The target was a translation initiation inhibitor from Sphingomonadaceae, possibly a single domain of it.

Target sequence: MPEWQEAQQQIGFAQAVRHGNMLRLSGTASMGDGFVSVHAGDFEAQLRHVYGAIGRTLDHYGVGFEAIVRETMYVTDMDALAAAIPLRRSFYGDGTFPAATAVEVRRLLLPELLVEIEVDAALPG

Starting nanobody, numbered sequentially along its chain: DVQLQESGGGLVQAGGSLRLSCAASGSILSLFSIGWWRQAPGKEREFVARIWDGGSISLADSVKGRFTISIDSAENTLALQMNRLKPEDTAVYYCFALEGRNYWGQGTQVTVSS

Co-folded model of the target and the binder:
Amino acid sequence: MPEWQEAQQQIGFAQAVRHGNMLRLSGTASMGDGFVSVHAGDFEAQLRHVYGAIGRTLDHYGVGFEAIVRETMYVTDMDALAAAIPLRRSFYGDGTFPAATAVEVRRLLLPELLVEIEVDAALPG
Amino acid sequence: DVQLQESGGGLVQAGGSLRLSCAASGSILSLFSIGWWRQAPGKEREFVARIWDGGSISLADSVKGRFTISIDSAENTLALQMNRLKPEDTAVYYCFALEGRNYWGQGTQVTVSS
């Protein structure tokens, strides 16, 4: 996978796992180089960063956001997510939206993280 | 609304090169992503290359080492340099942008003869 390869080995996770025609991505958060949080305090900047990282993973498998069939959003402030729904919608463009869940959690891996998104994507056969 | 217009397609022999260009009506640097997809007859559209708003570049495995994607900010154009072309690269190449909506160009034909 193109991002966080050292962290994947050190912590023990795969950024994406392909099983048959399904691609399962680990939860993605606003992490920069060196696996450190970026865009502290800025929910929309974190959201753009997360979808960018998801998009780059999907590019590696030759698909776009239209391939996402399931999305689970973990946030620390549901009011911030509600305000950002138009931005979230915009990453799917005019395409089909995935089955989606949103849940508020007490915290994510690092205290500066405001959103983490995990997705499943369907790959062509 | 973003309008995209491709150019530079044509007929080339295997092993040859072509350079595709995509002109955009608004600033390319303001887009979330811009890139190239292609569609061969009877096949689904497939990803070729993309530049993201942070400057990261994605390339399909089938074109890595042969294709280079770049932005000319002065001309406000996206380019795809295609080297060592193969018959399998024959397709209509579409410029694609994502910024609030999906935007597609009309496509430019690339034909690689053996």

All structures and effects on binding described here were computed, and none was measured.

The first variant changed the nanobody's CDR2 by D to S at position 53 and S to G at position 58, and was predicted to weaken binding greatly. D53 had formed a salt bridge with target R48, and S58 a hydrogen bond with target D59. Serine lacks the charge for the former and glycine the hydroxyl for the latter. No reliable complex emerged, and the starting design remained the current lead.

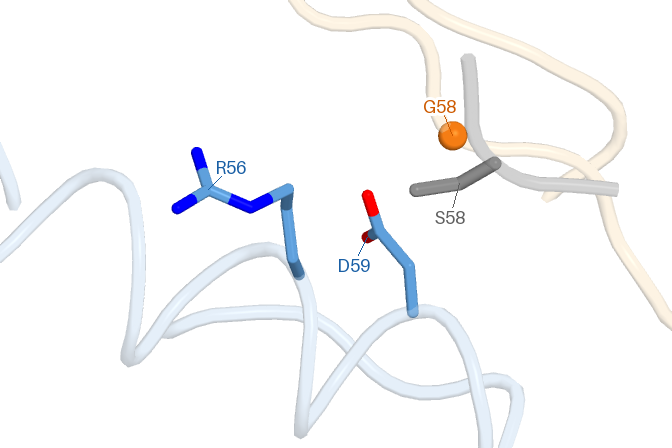
S to G at position 58 near target R56 and D59, with the old side chain gray, the new one orange and target residues blue. Throughout, dashed lines are the polar contacts of just the one model drawn; the discussion ignores those that don't recur across predictions.

L to V at position 98 and G to S at position 100, both in CDR3, were predicted to be strongly deleterious. L98 had rested against target F65, while G100 only grazed target S90 and G93. The model could not place this variant with confidence. Valine's shorter reach or the loss of glycine's flexibility may have been responsible.

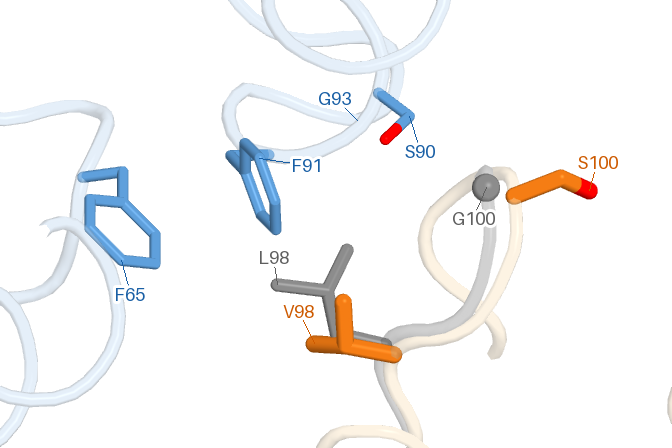
L to V at position 98 and G to S at position 100, overlaid on the lead's pose near target F65, S90, F91 and G93.

With L to Q at position 98 and N to H at position 102, the nanobody was less likely to bind, by the model. H102 improved on asparagine's glancing contacts, hydrogen bonding to the backbone of target F91 and lying against target G93. Polar Q98, however, lost leucine's contact with target F65 and only brushed S90 and F91. The binder's F32 and W52 also parted from F65, and W52 packed less against target D59, suggesting that the new bond could not repay the loosened packing.

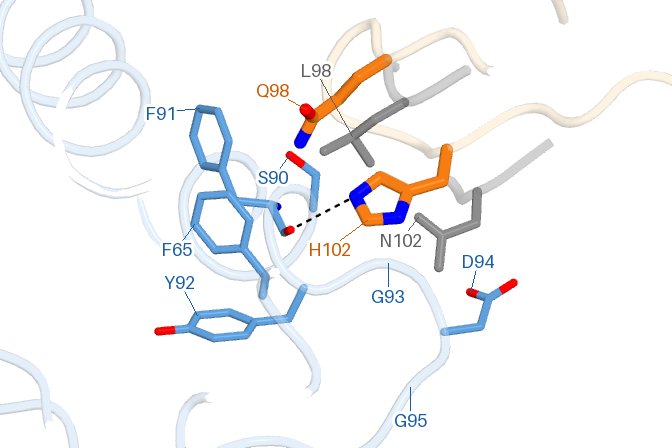
N to H at position 102 and L to Q at position 98, with target F65 and S90 through G95.

D to E at position 53 and S to A at position 56 were together predicted to boost binding. The longer E53 kept the salt bridge with target R48, and A56 settled against target R56, which serine had scarcely reached. Extra reach may have eased the charge pairing, and a methyl group can suit the hydrocarbon stem of arginine, though neither mutation was tested alone. This variant became the current lead, and both mutations were carried forward.

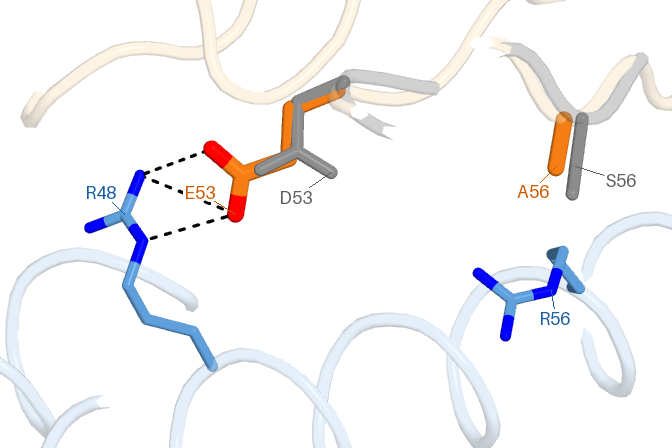
D to E at position 53 and S to A at position 56, with target R48 and R56.

The next variant carried R to G at position 50 and R to S at position 101, and was predicted to destabilize the complex severely. R50 in CDR2 had paired with target D59, and R101 in CDR3 with target D94. Neither replacement could form a salt bridge. No dependable arrangement was found, and the cost could not be divided between the two arginines.

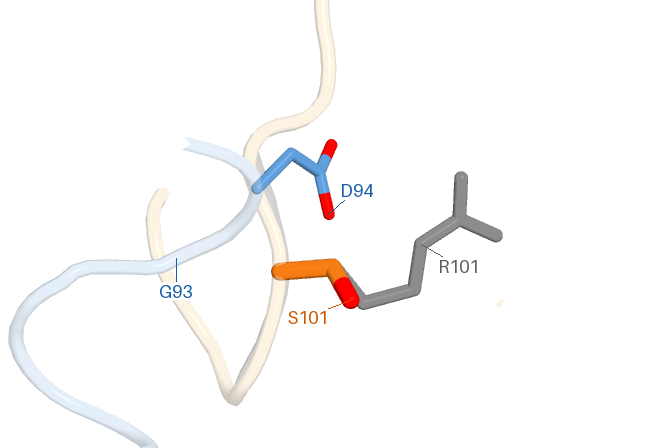
R to S at position 101, overlaid on the lead's pose near target G93 and D94.

W to Y at position 52, with N to F at position 102, was predicted to diminish binding sharply. W52 had lain across target G52, G55, R56, D59 and F65, and hydrogen bonded to D59. Glycines leave a helix face open to a broad, flat ring, which tyrosine would probably cover less well. N102 had made a backbone hydrogen bond to target D94 that a bulky phenyl group might disturb, but the variant's placement was too uncertain to tell.

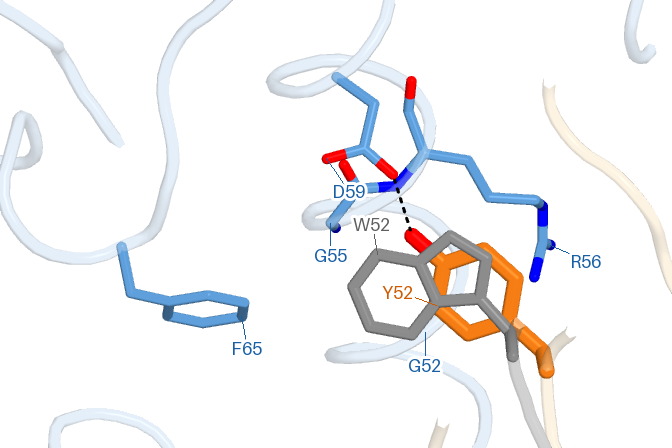
W to Y at position 52, with target G52, G55, R56, D59 and F65.

A variant with W to I at position 52 and S to Y at position 58 was far less likely to bind, by the model, which gave no trustworthy complex. Both original residues had hydrogen bonded to target D59. Isoleucine offers neither a flat ring nor a side-chain donor, and tyrosine holds its hydroxyl much farther out than serine does.

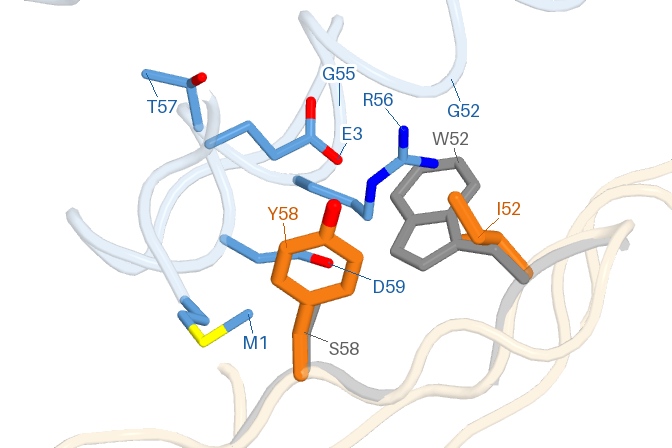
W to I at position 52 and S to Y at position 58, overlaid on the lead's pose near target G52, G55, R56 and D59.

F to L at position 32 and S to D at position 58 were predicted to be highly deleterious. F32 in CDR1 had nestled among target Y51, F65 and F91, an aromatic cluster that leucine might fill less completely. D58 put a negative charge where serine had bonded to target D59, inviting repulsion. Both explanations were inferences, since the variant had no well-defined position on the target.

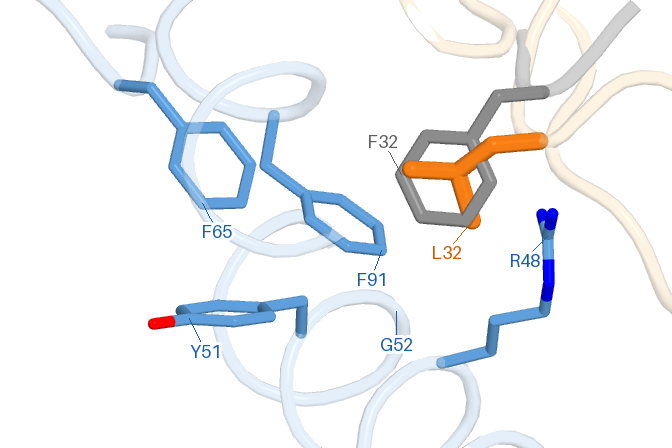
F to L at position 32, with target R48, Y51, G52, F65 and F91.

Combining S to G at position 58 with R to E at position 101 was predicted to weaken binding. G58 lost the hydrogen bond to target D59 and barely reached it, while E101 gave up the salt bridge with target D94 and only skimmed G93. New contacts appeared between binder W37 and target G64, binder R50 and target D59, and the backbones of binder N102 and target G93, but they apparently fell short of compensating. The complex could nonetheless be modelled without the serine hydroxyl.

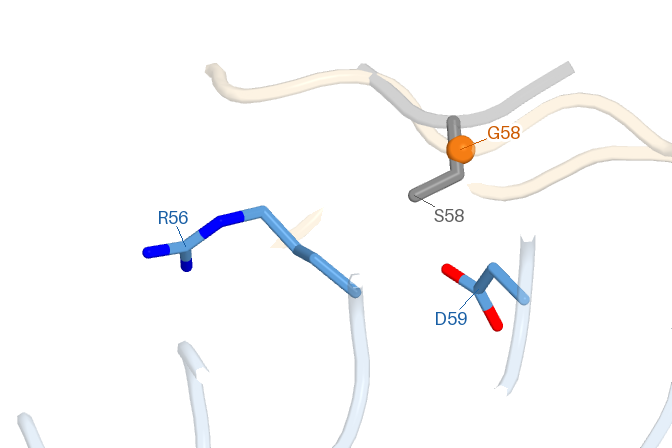
S to G at position 58, with target R56 and D59.

For A to W at position 56 and G to H at position 100, the prediction was a heavily destabilized complex. A56 had fitted against target R56, and G100 had lightly touched target S90 and G93. Large rings at these sites may have crowded the interface or distorted the binder's loops, although the model settled on no structure that could show this.

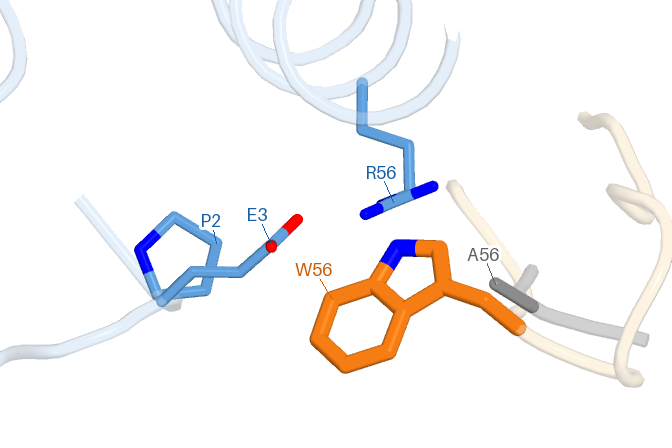
A to W at position 56, with target P2, E3 and R56.

W to Y at position 52 and S to N at position 58 were predicted to diminish binding greatly, and the variant could not be docked convincingly. Both new side chains can donate hydrogen bonds, but their geometry differs from that of the pair they replaced at target D59. Donor chemistry alone seemed insufficient here, and tyrosine again offered less surface than tryptophan.

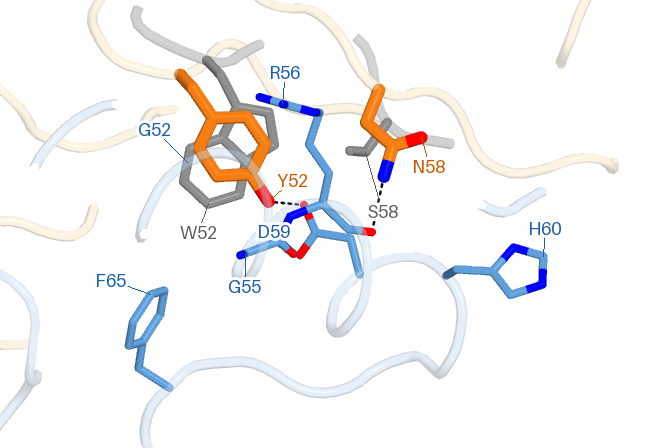
W to Y at position 52 and S to N at position 58, with target G52, G55, R56, D59, H60 and F65.

F to V at position 32, together with L to F at position 98, was predicted to be very deleterious. Both original residues had touched target F65, so the exchange in effect moved an aromatic ring from one side of that contact to the other. No credible complex resulted, suggesting that the shape of each side chain mattered more than their combined hydrophobicity.

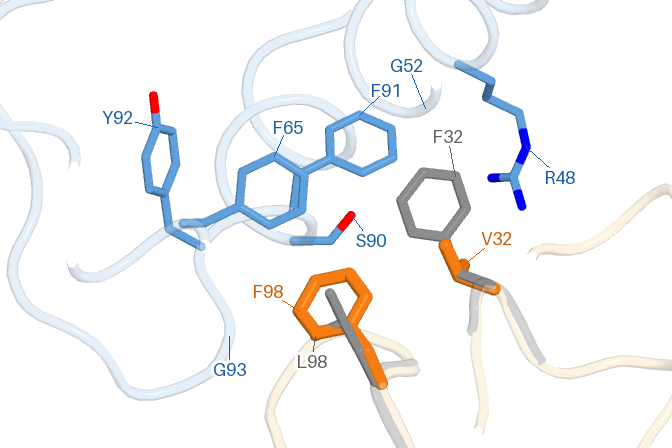
F to V at position 32 and L to F at position 98, overlaid on the lead's pose near target R48, G52, F65 and F91.

L to M at position 98 and R to N at position 101 were predicted to strengthen binding. M98 kept the contact with target F65 and extended to F91, plausibly because its unbranched, flexible chain could adapt to both rings. N101 surrendered the salt bridge with target D94 and merely grazed G93, so that bridge was dispensable in this setting. Binder F32 gained contact with target R48 and G52, and binder E99 regained a salt bridge with R48 seen in the starting design. The credit belonged to the pair, and both mutations passed into the current lead.

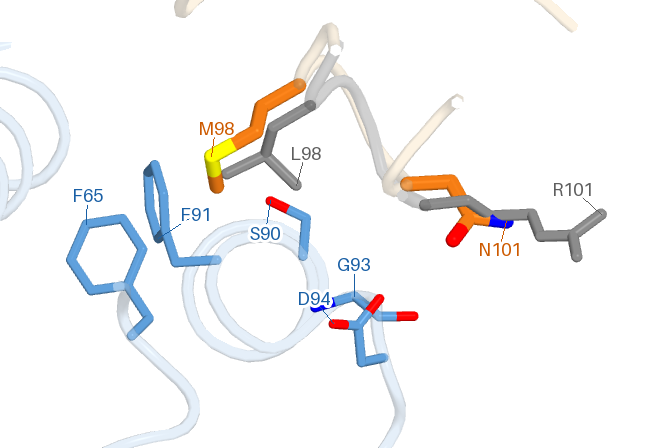
L to M at position 98 and R to N at position 101, with target F65, S90, F91, G93 and D94.

R to I at position 50 and N to T at position 102 made the nanobody much less likely to bind, by the model. Isoleucine could not replace the salt bridge from R50 to target D59, and branched threonine may have fitted poorly where N102 had lain against target G93. As before, a variant lacking R50 had no reliable placement, pointing to that charge without isolating it.

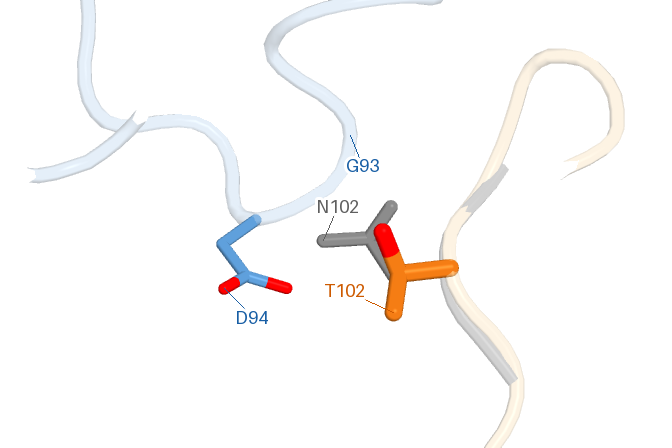
N to T at position 102, overlaid on the lead's pose near target G93 and D94.

The variant with F to Y at position 32 and E to R at position 99 was predicted to weaken binding drastically. F32 had been surrounded by target R48, Y51, G52, F65 and F91, where an added hydroxyl might lack room. R99 replaced a salt-bridge partner of target R48 with a like charge. Either change could explain why no clear binding arrangement emerged.

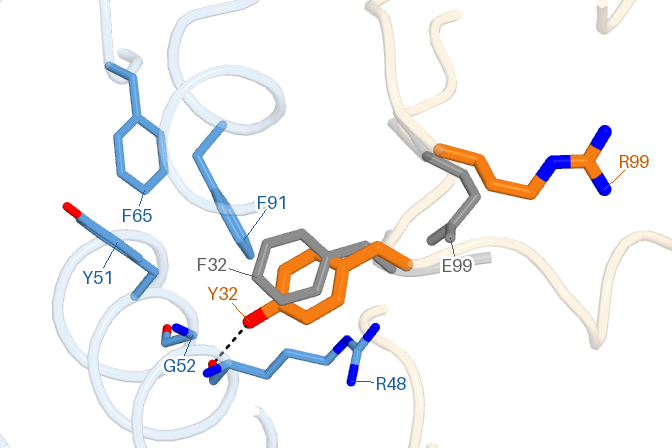
F to Y at position 32 and E to R at position 99, with target R48, Y51, G52, F65 and F91.

F to L at position 32 and M to W at position 98 were predicted to destabilize the complex greatly, leaving its structure uncertain. F32 and M98 had shared target F65 and F91. Shrinking one residue while making the other bulky and rigid probably spoiled that joint fit, much as in the earlier exchange at these positions.

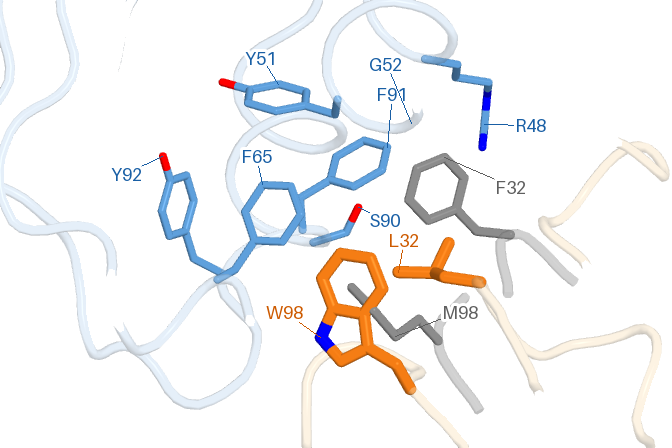
F to L at position 32 and M to W at position 98, with target R48, Y51, G52, F65 and F91.

With E to Q at position 53 and S to Y at position 58, a steep loss of binding was predicted. Glutamine has the length of glutamate but no charge to pair with target R48, and tyrosine was probably too large for serine's place beside target D59. The model offered no firm geometry that could separate these effects.

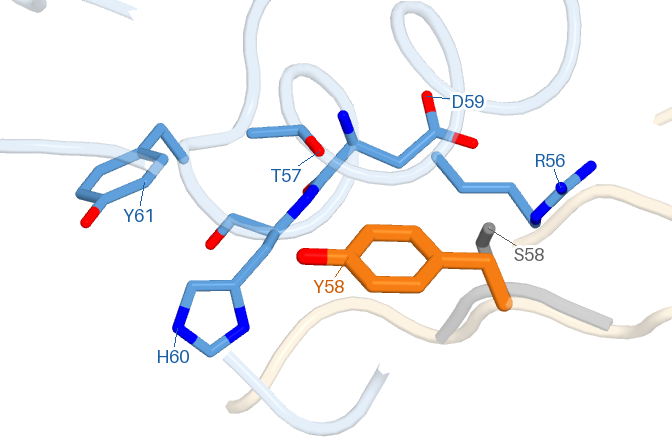
S to Y at position 58, overlaid on the lead's pose near target R56, T57, D59, H60 and Y61.

F to L at position 32 and W to R at position 52 were predicted to be severely deleterious. They removed the rings that had covered the target's aromatic cluster and the adjoining helix face. Arginine might in principle pair with target D59, but it would also approach target R56, and no convincing complex was obtained.

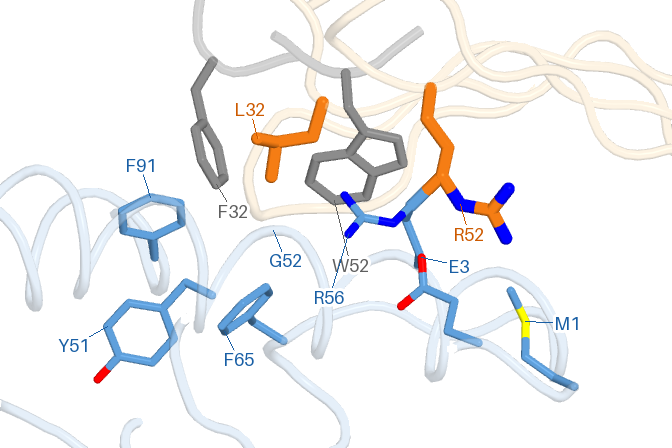
W to R at position 52 and F to L at position 32, with target Y51, G52, R56, F65 and F91.

E to N at position 99 and N to D at position 102 were predicted to diminish binding markedly. N99 lacked the charge that had paired with target R48, while D102 introduced an acid at a site that had touched target G93, next to acidic D94. Lost attraction and added repulsion were both plausible, though the modelled placement was too doubtful to confirm either.

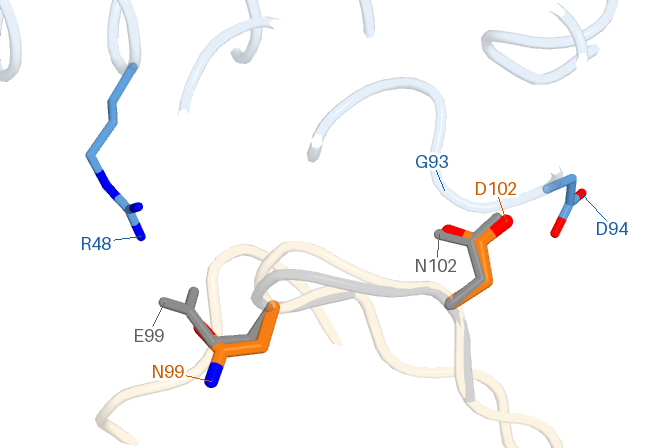
N to D at position 102 and E to N at position 99, overlaid on the lead's pose near target R48, G93 and D94.

The best design overall carried D to E at position 53, S to A at position 56, L to M at position 98 and R to N at position 101. Its interface was modelled with confidence, and it was predicted to bind far better than the starting nanobody.

Final sequence: DVQLQESGGGLVQAGGSLRLSCAASGSILSLFSIGWWRQAPGKEREFVARIWEGGAISLADSVKGRFTISIDSAENTLALQMNRLKPEDTAVYYCFAMEGNNYWGQGTQVTVSS

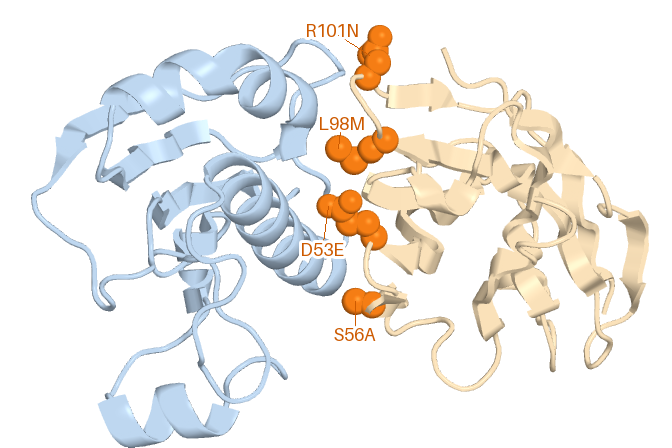
The whole final complex, with the target pale blue, the binder pale orange and the side chains that differ from the start as orange spheres.

The predictions favored a binder that fitted the target's aromatic cluster and exposed helix face closely. In this nanobody, that meant phenylalanine at position 32 against target Y51, F65 and F91, flexible methionine at 98 against F65 and F91, and tryptophan at 52 across target G52 and G55. Around this core they favored complementary polar groups: glutamates at binder positions 53 and 99 for target R48, and R50, W52 and S58 for target D59. Small residues suited binder positions 56 and 100, and asparagine at 102 lay against target G93, while a salt bridge from position 101 to target D94 was not required.

The predictions disfavored replacing the rings at binder positions 32 and 52, putting a short, polar or aromatic residue at 98, adding bulk at 56, 58 or 100, removing the charges that met target R48 and D59, and placing like charges beside the target's own. Because every variant carried two mutations, these preferences were inferred from pairs and were best supported where the same pattern recurred with different partners.